How does a small protein grip a surface made largely of loops, where exposed hydrocarbon sits among charged groups and backbone that water already satisfies? That was the problem at this site on a type VI secretion system-associated lipoprotein from Pseudomonadota.

Target: MILRKNLKEQRSWLGKFLGLLLILLQGACSETPPPVPQIFLEKAYISIDPKANLDTAIAMDLLVVYEDGLVDTLFKKSALDYFENKEQILRDNPGQIDVWSWEVVPGQVVAPRSIVMTQPIPRGAVVFANYLTPGDHRIRLGKELAVQIKLGPKDFSLSPVPVDWEDAD

Starting 84-residue minibinder: MKEYYAKVKKTSVGNKILYIADKDGKIVPVFAYGVSDGILWLYQDNELVKIPLSSIEKDEDYVYFEFDGKRLRLKNENFKELLK

Computed backbone of the complex, before any changes:
């Protein structure tokens, strides 16, 4: 009787702990934190100065990356290096990078774009803008829910966009 | 202690995100693992935070608990989404 009670309590405790452990085991070791989403972006707003990039079109990519080692290497590249190697980077990392691409001209009105993750654990996000002027033209995102991408004359900037509470009661 | 509104959203990939509005209206996302063994498990800034369900206060419309030094207020419907 006592042994049966102990086994039931032990099974209940192990089942609850195992359920929590299964959530934590996706990419974690015993002493390392579990992998969690680091990116929460849902929408991007773009504006481009009428004098941007020496009156030349700008290719711009927003990347969401699902693997930490790739964050460490990719987010140190200049935009020039990224765009020169883009096709190889994507081929070498299948399923690890989502890309949203624009090609915009100075002064263009650009519609906002929804950013929809394809995997549950985004580890980093970065914007590259292929300017002709000097600079890395690379900005890493934080935990913004929405971002304004402002393509200026010689470089771009990001600013957070307030999110409306009222879209869900 | 000042109360801060919170909401829950389930993303297209199944994540449950607790959104907390601060006093200036800035929205802070918090990842929710879920509930196990009477504990709500939240993750923020590389820390796993345990919220015992027994510590949670409730009235007819709202649930209240403390997180990150803030007293959160969230509608009962939103709290039920965290429990699923």
């Amino acid at each position: 009787m006592i042994l049966r009670k102990n086994l039931k309590e032990q099974r209940s405790w192990l089942g609850k702990f195992l359920g929590l452990l299964l959530i934590l085991l996706q990419g974690a070791c015993s002493e390392t934190p579990p992998p969690v989403p680091q990116i929460f972006l849902e929408k991007a707003y773009i504006s481009i100065d009428p004098k941007a990039n020496l009156d030349t079109a700008i290719a711009m990519d927003l990347l969401v990356v699902y693997e930490d080692g790739l964050v460490d290497t990719l987010f140190k590249k200049s935009a020039l290096d990224y765009f020169e190697n883009k096709e190889q980077i994507l081929r070498d990392n299948p399923g690890q990078i989502d890309v949203w691409s624009w090609e915009v001209v100075p002064g263009q009105v650009v519609a906002p774009r929804s950013i929809v993750m394809t995997q549950p654990i985004p580890r980093g996000a970065v914007v590259f803008a292929n300017y002709l002027t000097p600079g890395d033209h690379r900005i890493r995102l934080g935990k913004e829910l929405a971002v304004q991408i402002k393509l200026g004359p010689k470089d771009f900037s990001l600013s957070p966009v307030p999110v409306d509470w009222e879209d869900a009661d | 202690m000042k109360e801060y509104y919170a909401k829950v959203k389930k993303t297209s990939v199944g994540n449950k995100i607790l959104y907390i509005a601060d006093k200036d209206g800035k929205i802070v996302p918090v990842f929710a693992y879920g509930v196990s063994d009477g504990i709500l498990w939240l993750y923020q800034d590389n820390e796993l935070v345990k919220i015992p369900l027994s510590s949670i206060e409730k009235d007819e419309d709202y649930v209240y608990f403390e997180f990150d030094g803030k007293r959160l207020r969230l509608k009962n419907e939103n709290f039920k989404e965290l429990l699923k």

All structures and effects here came from prediction, and real binding may differ. Each design was compared with the parent, meaning the best design up to then. Substitutions always refer to the binder.

The first design changed A to F at position 6, F to E at 31 and Y to F at 33. A6 had grazed target W165, while the rings on strand 3 covered target P34, V36 and P37. The set was predicted to impair binding, and no reliable pose emerged. Putting a carboxylate against valine and proline was a plausible cost.

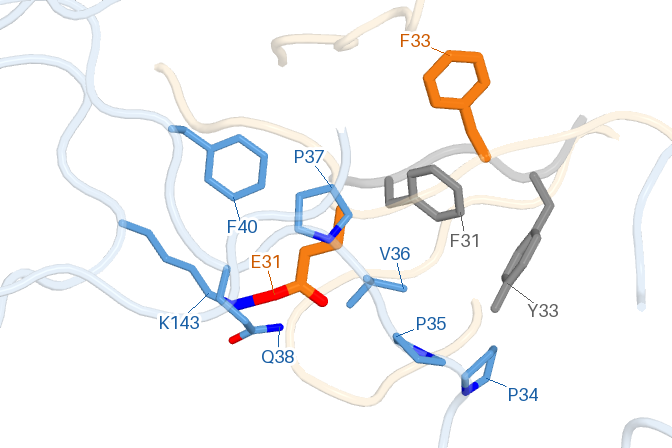
F to E at 31 and Y to F at 33 near target P34, V36 and P37, with old side chains gray, new ones orange and the target blue. These views use one predicted model apiece and draw its polar contacts as dashes; the description keeps to bonds found in a majority of the models.

Next came F to Y at 31, against target V36 and P37, with W to Y at 41 and N to Q at 78, neither in steady contact. Predicted binding was essentially unchanged, so the parent stayed. Y31 preserved the ring's packing and Y41 reached target L20, though binder Y33 lost target P34.

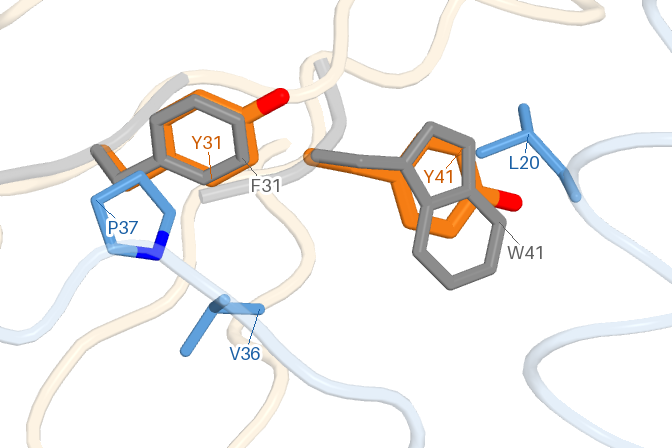
F to Y at 31 and W to Y at 41, with target L20, V36 and P37.

In a binder loop, V13 lay on target T118, Q119 and P120, and nearby N15 hydrogen-bonded to the P120 backbone. V to Q at 13 and N to W at 15, plus W to V at the noncontacting 41, were predicted to impair binding severely. The complex was left uncertain; perhaps larger side chains crowded this spot.

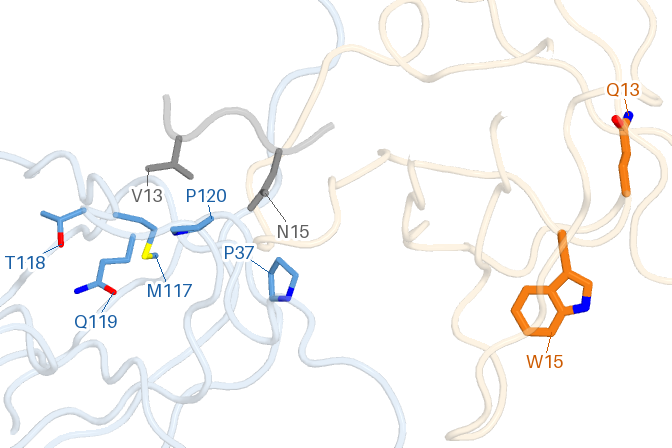
V to Q at 13 and N to W at 15 beside target M117 through P120, overlaid on the parent's pose.

Y43, on strand 4, rested on target V36. Y to F there, with S to W at 36 and D to W at 37, both previously without steady contacts, made little predicted difference and was not kept. F43 touched target P33 and V36, and W37 found target L20. The hydroxyl at 43 seemed dispensable.

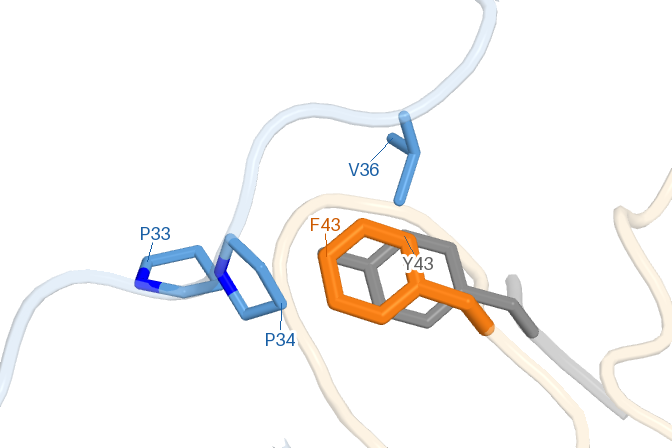
Y to F at 43, with target P33, P34 and V36.

K to H at 9 replaced a salt-bridge partner of target E42, alongside F to H at 31, over target V36 and P37, and S to D at the noncontacting 36. The model expected impaired binding and settled on no dependable pose. Histidine, shorter and mostly neutral, was probably a poor stand-in for lysine.

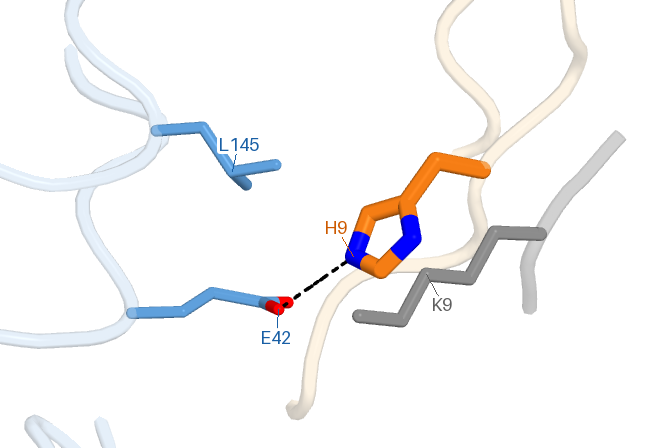
K to H at 9, near target E42 and L145.

Another design combined S to Y at 12, which had brushed target V116 and M117, with F to T at 31 and Y to I at 43, whose rings both met target V36. Predicted binding fell sharply, with no trustworthy arrangement. Short branched side chains may have left the valine and its neighboring prolines poorly covered.

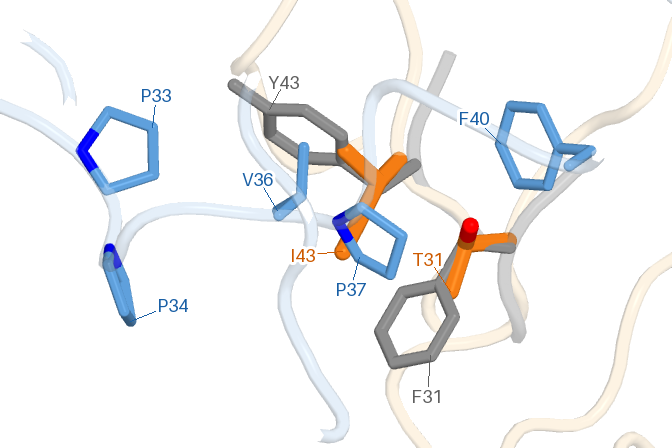
Y to I at 43 and F to T at 31, around target P33, V36 and P37.

On strand 2, Y19 hydrogen-bonded to target E42 and touched target L145 and W165, and A21 also met W165. Y to I at 19 and A to K at 21 were joined by F to Y at 31, over target V36 and P37. Together they were predicted to improve binding, and this became the parent. The pose shifted, with I19 and K21 both on the tryptophan and Y31 retaining its partners. Aliphatic packing on the indole may have outweighed the lost hydrogen bond.

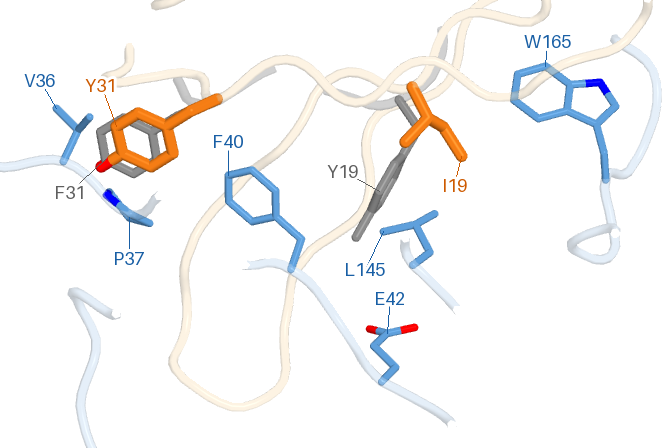
Y to I at 19 and F to Y at 31, with target V36, P37, E42 and W165.

I to V at 19 then shortened a contact with target W165, accompanied by A to S at 6 and S to D at 12, which had barely reached target W165 and V116/M117, respectively. A large predicted impairment followed. In a shifted pose, V19 met target L145 and W165, and D12 met target V116. These contacts did not explain the loss.

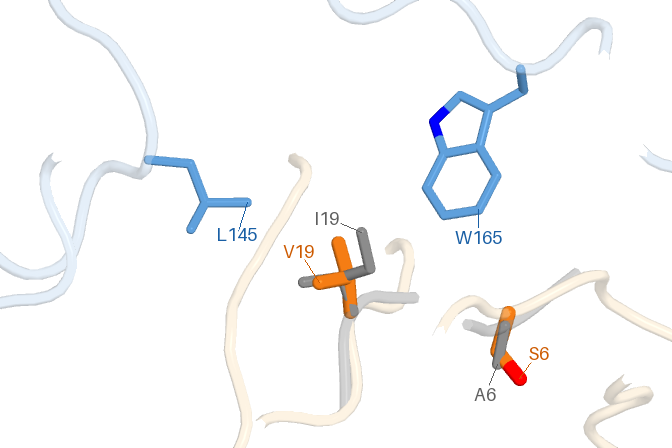
I to V at 19 and A to S at 6 near target L145 and W165, with the parent laid onto the new pose.

T11 skimmed target F40 and E42, I17 lay against F40, and Y43 covered target P33 and V36. T to I at 11, I to K at 17 and Y to I at 43 were predicted to impair binding greatly, leaving the pose unresolved. Both a charge beside the phenylalanine and the missing ring at 43 were suspects.

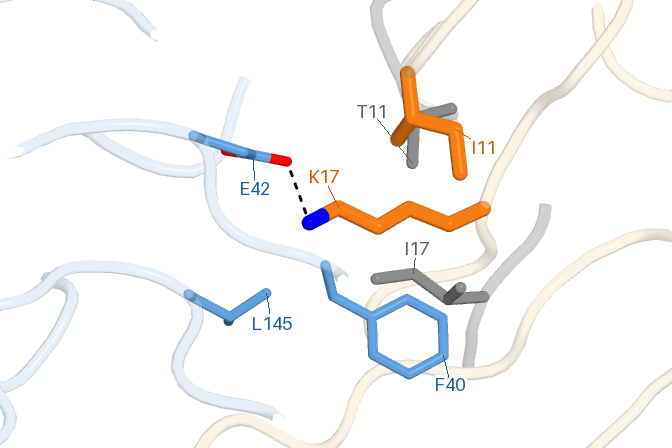
I to K at 17 and T to I at 11, with target F40, E42 and L145.

The next design made K to L at 21, on target W165; P to W at 29, on target F40 and K143; and Y to V at 43, on target P33 and V36. Binding was expected to suffer badly, and no convincing complex formed. Tryptophan may have been too bulky at 29, and 43 again lacked its ring.

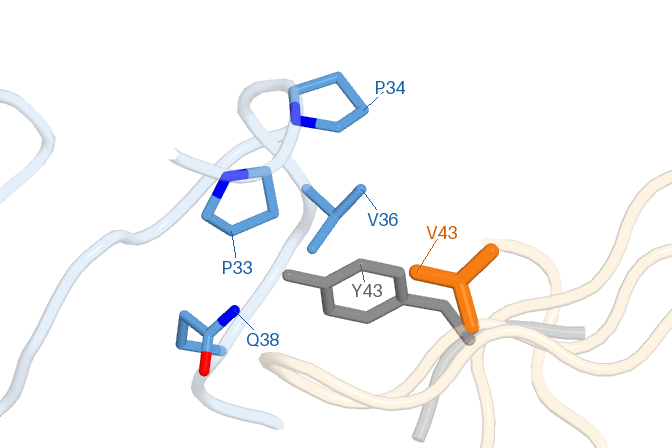
Y to V at 43 near target P33 and V36, overlaid on the parent's pose.

V to A at 13 trimmed a side chain touching target M117, Q119 and P120, while A to I at 32 altered one without steady contacts. The pair improved predicted binding and was carried forward. As the pose moved, A13 kept M117 and P120, and binder S12 gained packing on target V116 and a hydrogen bond to the M117 backbone. The smaller residue possibly let the loop nestle closer.

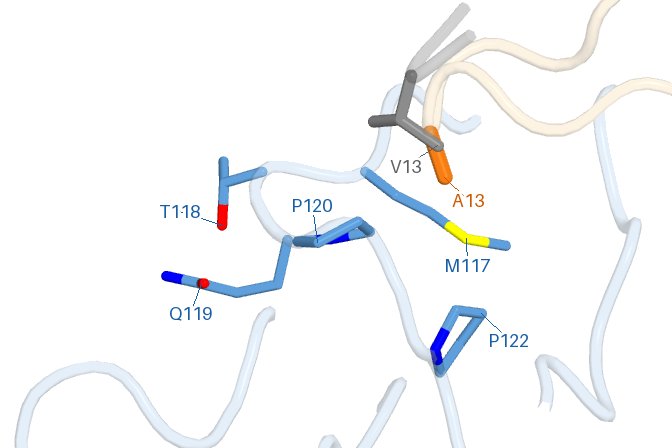
V to A at 13, with target M117, Q119 and P120.

N15 now touched target P37 besides bonding to the P120 backbone, and Y33 sat on target V36. With N to L at 15 and Y to D at 33, the prediction was strongly impaired binding. L15 touched both prolines but could not supply a side-chain hydrogen bond, D33 made no steady contact, and binder A13 lost its partners. A new bond from binder N46 to target Q38 apparently could not compensate.

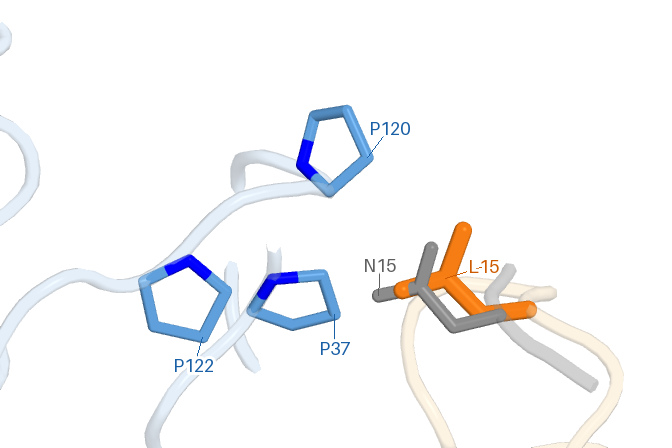
N to L at 15, with target P37, P120 and P122.

K to R at 10, at the fringe of target E42, was tried with K to F at 21, on target W165, and P to I at 29, on target F40 and K143. This was predicted to impair binding. F21 met target V163 and W165, but in the shifted pose I29 disengaged and binder I19 and I27 lost the tryptophan. That disruption likely outweighed new contacts elsewhere.

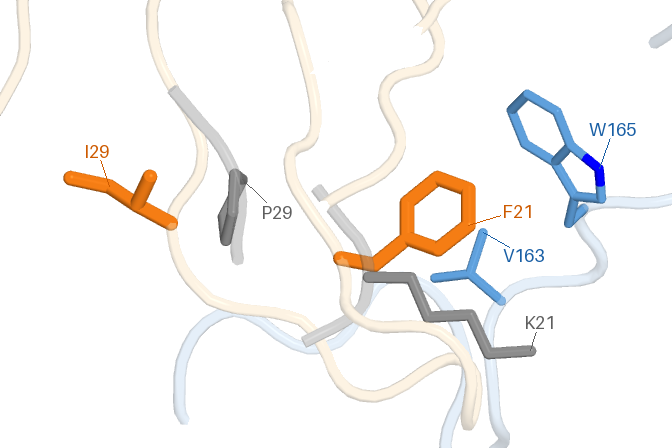
K to F at 21 and P to I at 29, with target V163 and W165 and the parent laid onto the new pose.

Y5 only grazed target W165, and helix residues N78 and E81 had no steady partners. Y to D at 5, N to Q at 78 and E to K at 81 gave a predicted improvement and became the parent. D5 lay against the tryptophan and Q78 brushed target D169, while K81 stayed clear. Binder K7 gained a hydrogen bond to the W165 backbone and I19 reached target A168, suggesting that the target's terminal helix seated better.

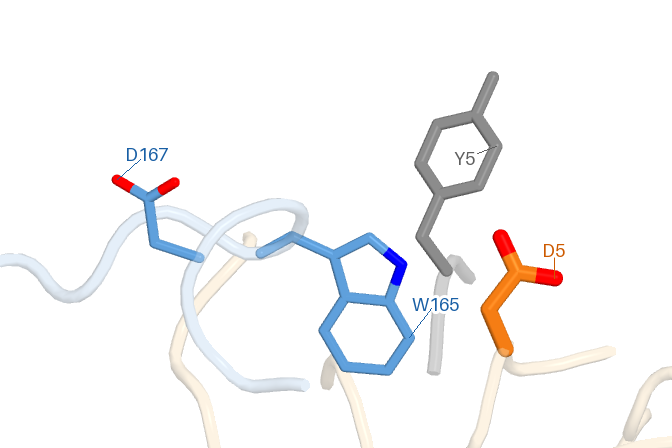
Y to D at 5, with target W165 and D167.

I to V at 27, against target V163 and W165, came with Q to D at the noncontacting 44. Impaired binding was predicted, although V27 kept both partners and D44 gained none. The contacts offered no clear cause, though valine may have packed less fully.

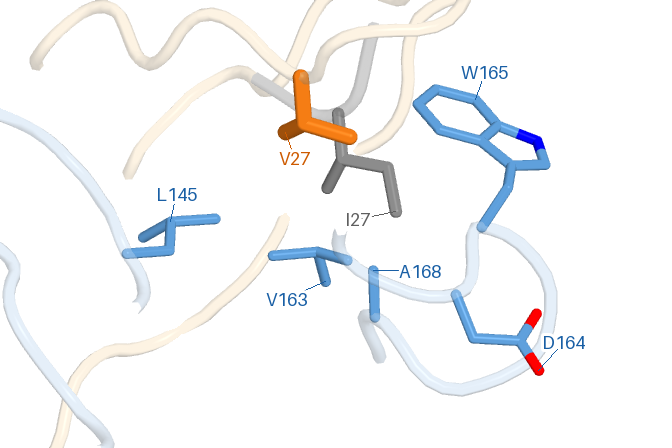
I to V at 27, with target V163 and W165.

Y to R at 43 replaced the ring on target P33 and V36, together with Y to L at 4 and N to K at 76, both without steady contacts. The predicted impairment was large. R43 retained only the valine, suggesting that a flexible, charged chain covered this patch poorly.

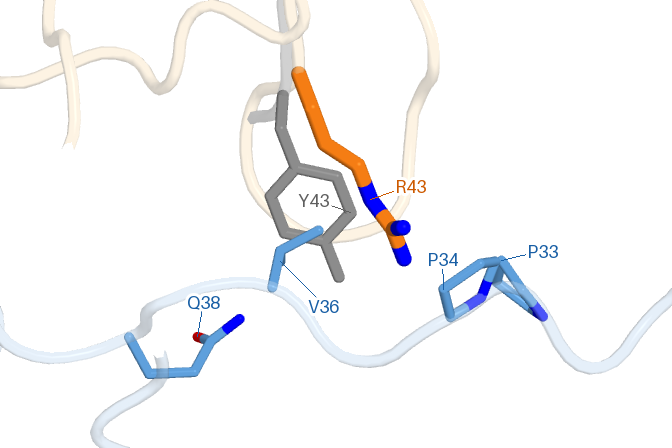
Y to R at 43, with target P33, P34 and V36.

I to V at 27, on target V163 and W165, and Y to R at 43, on target P33 and V36, were then combined with W to Y at the noncontacting 41. Predicted binding dropped steeply. V27 lost the tryptophan, R43 lost the proline and binder Y31 left target F40, so packing apparently thinned across the site.

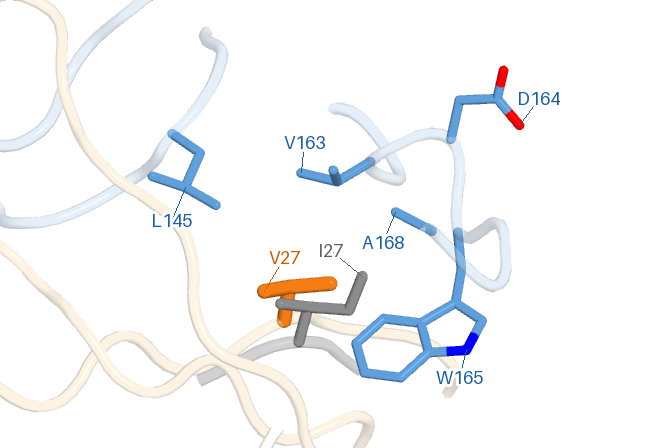
I to V at 27, with target V163, W165 and A168.

The best design was the parent that introduced D5, Q78 and K81, also carrying A13, I19, K21, Y31 and I32. It had a confidently modelled interface and far better predicted binding than the start.

Final sequence: MKEYDAKVKKTSAGNKILIIKDKDGKIVPVYIYGVSDGILWLYQDNELVKIPLSSIEKDEDYVYFEFDGKRLRLKNEQFKKLLK

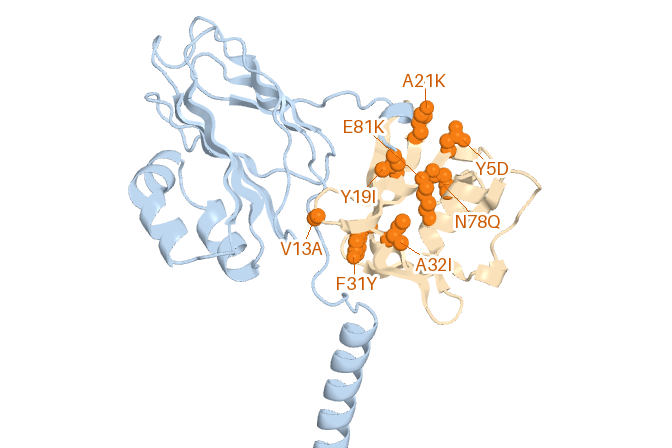
The final complex, with the target pale blue, the binder pale orange and substituted side chains as orange spheres.

The predictions favored tyrosine or phenylalanine at binder positions 31 and 43, with Y33 alongside, covering the target's proline-rich stretch from P33 to P37. Around target W165 they favored isoleucine at 19 and 27, flanked by D5, K7 and K21, while I17 and P29 covered target F40. Binder K7 and K9 supplied salt bridges to target D169 and E42. Against target I115 through P120, the preference was for a small residue at 13, with S12 and N15 hydrogen-bonding to backbone.

The predictions disfavored designs that removed the rings at 31, 33 or 43, enlarged 12, 13 or 15, replaced K9, I17 or P29, or shortened 19 or 27 to valine. Because substitutions always came in groups, these preferences remain inferences, best supported at 31 and 43, where several replacements pointed the same way.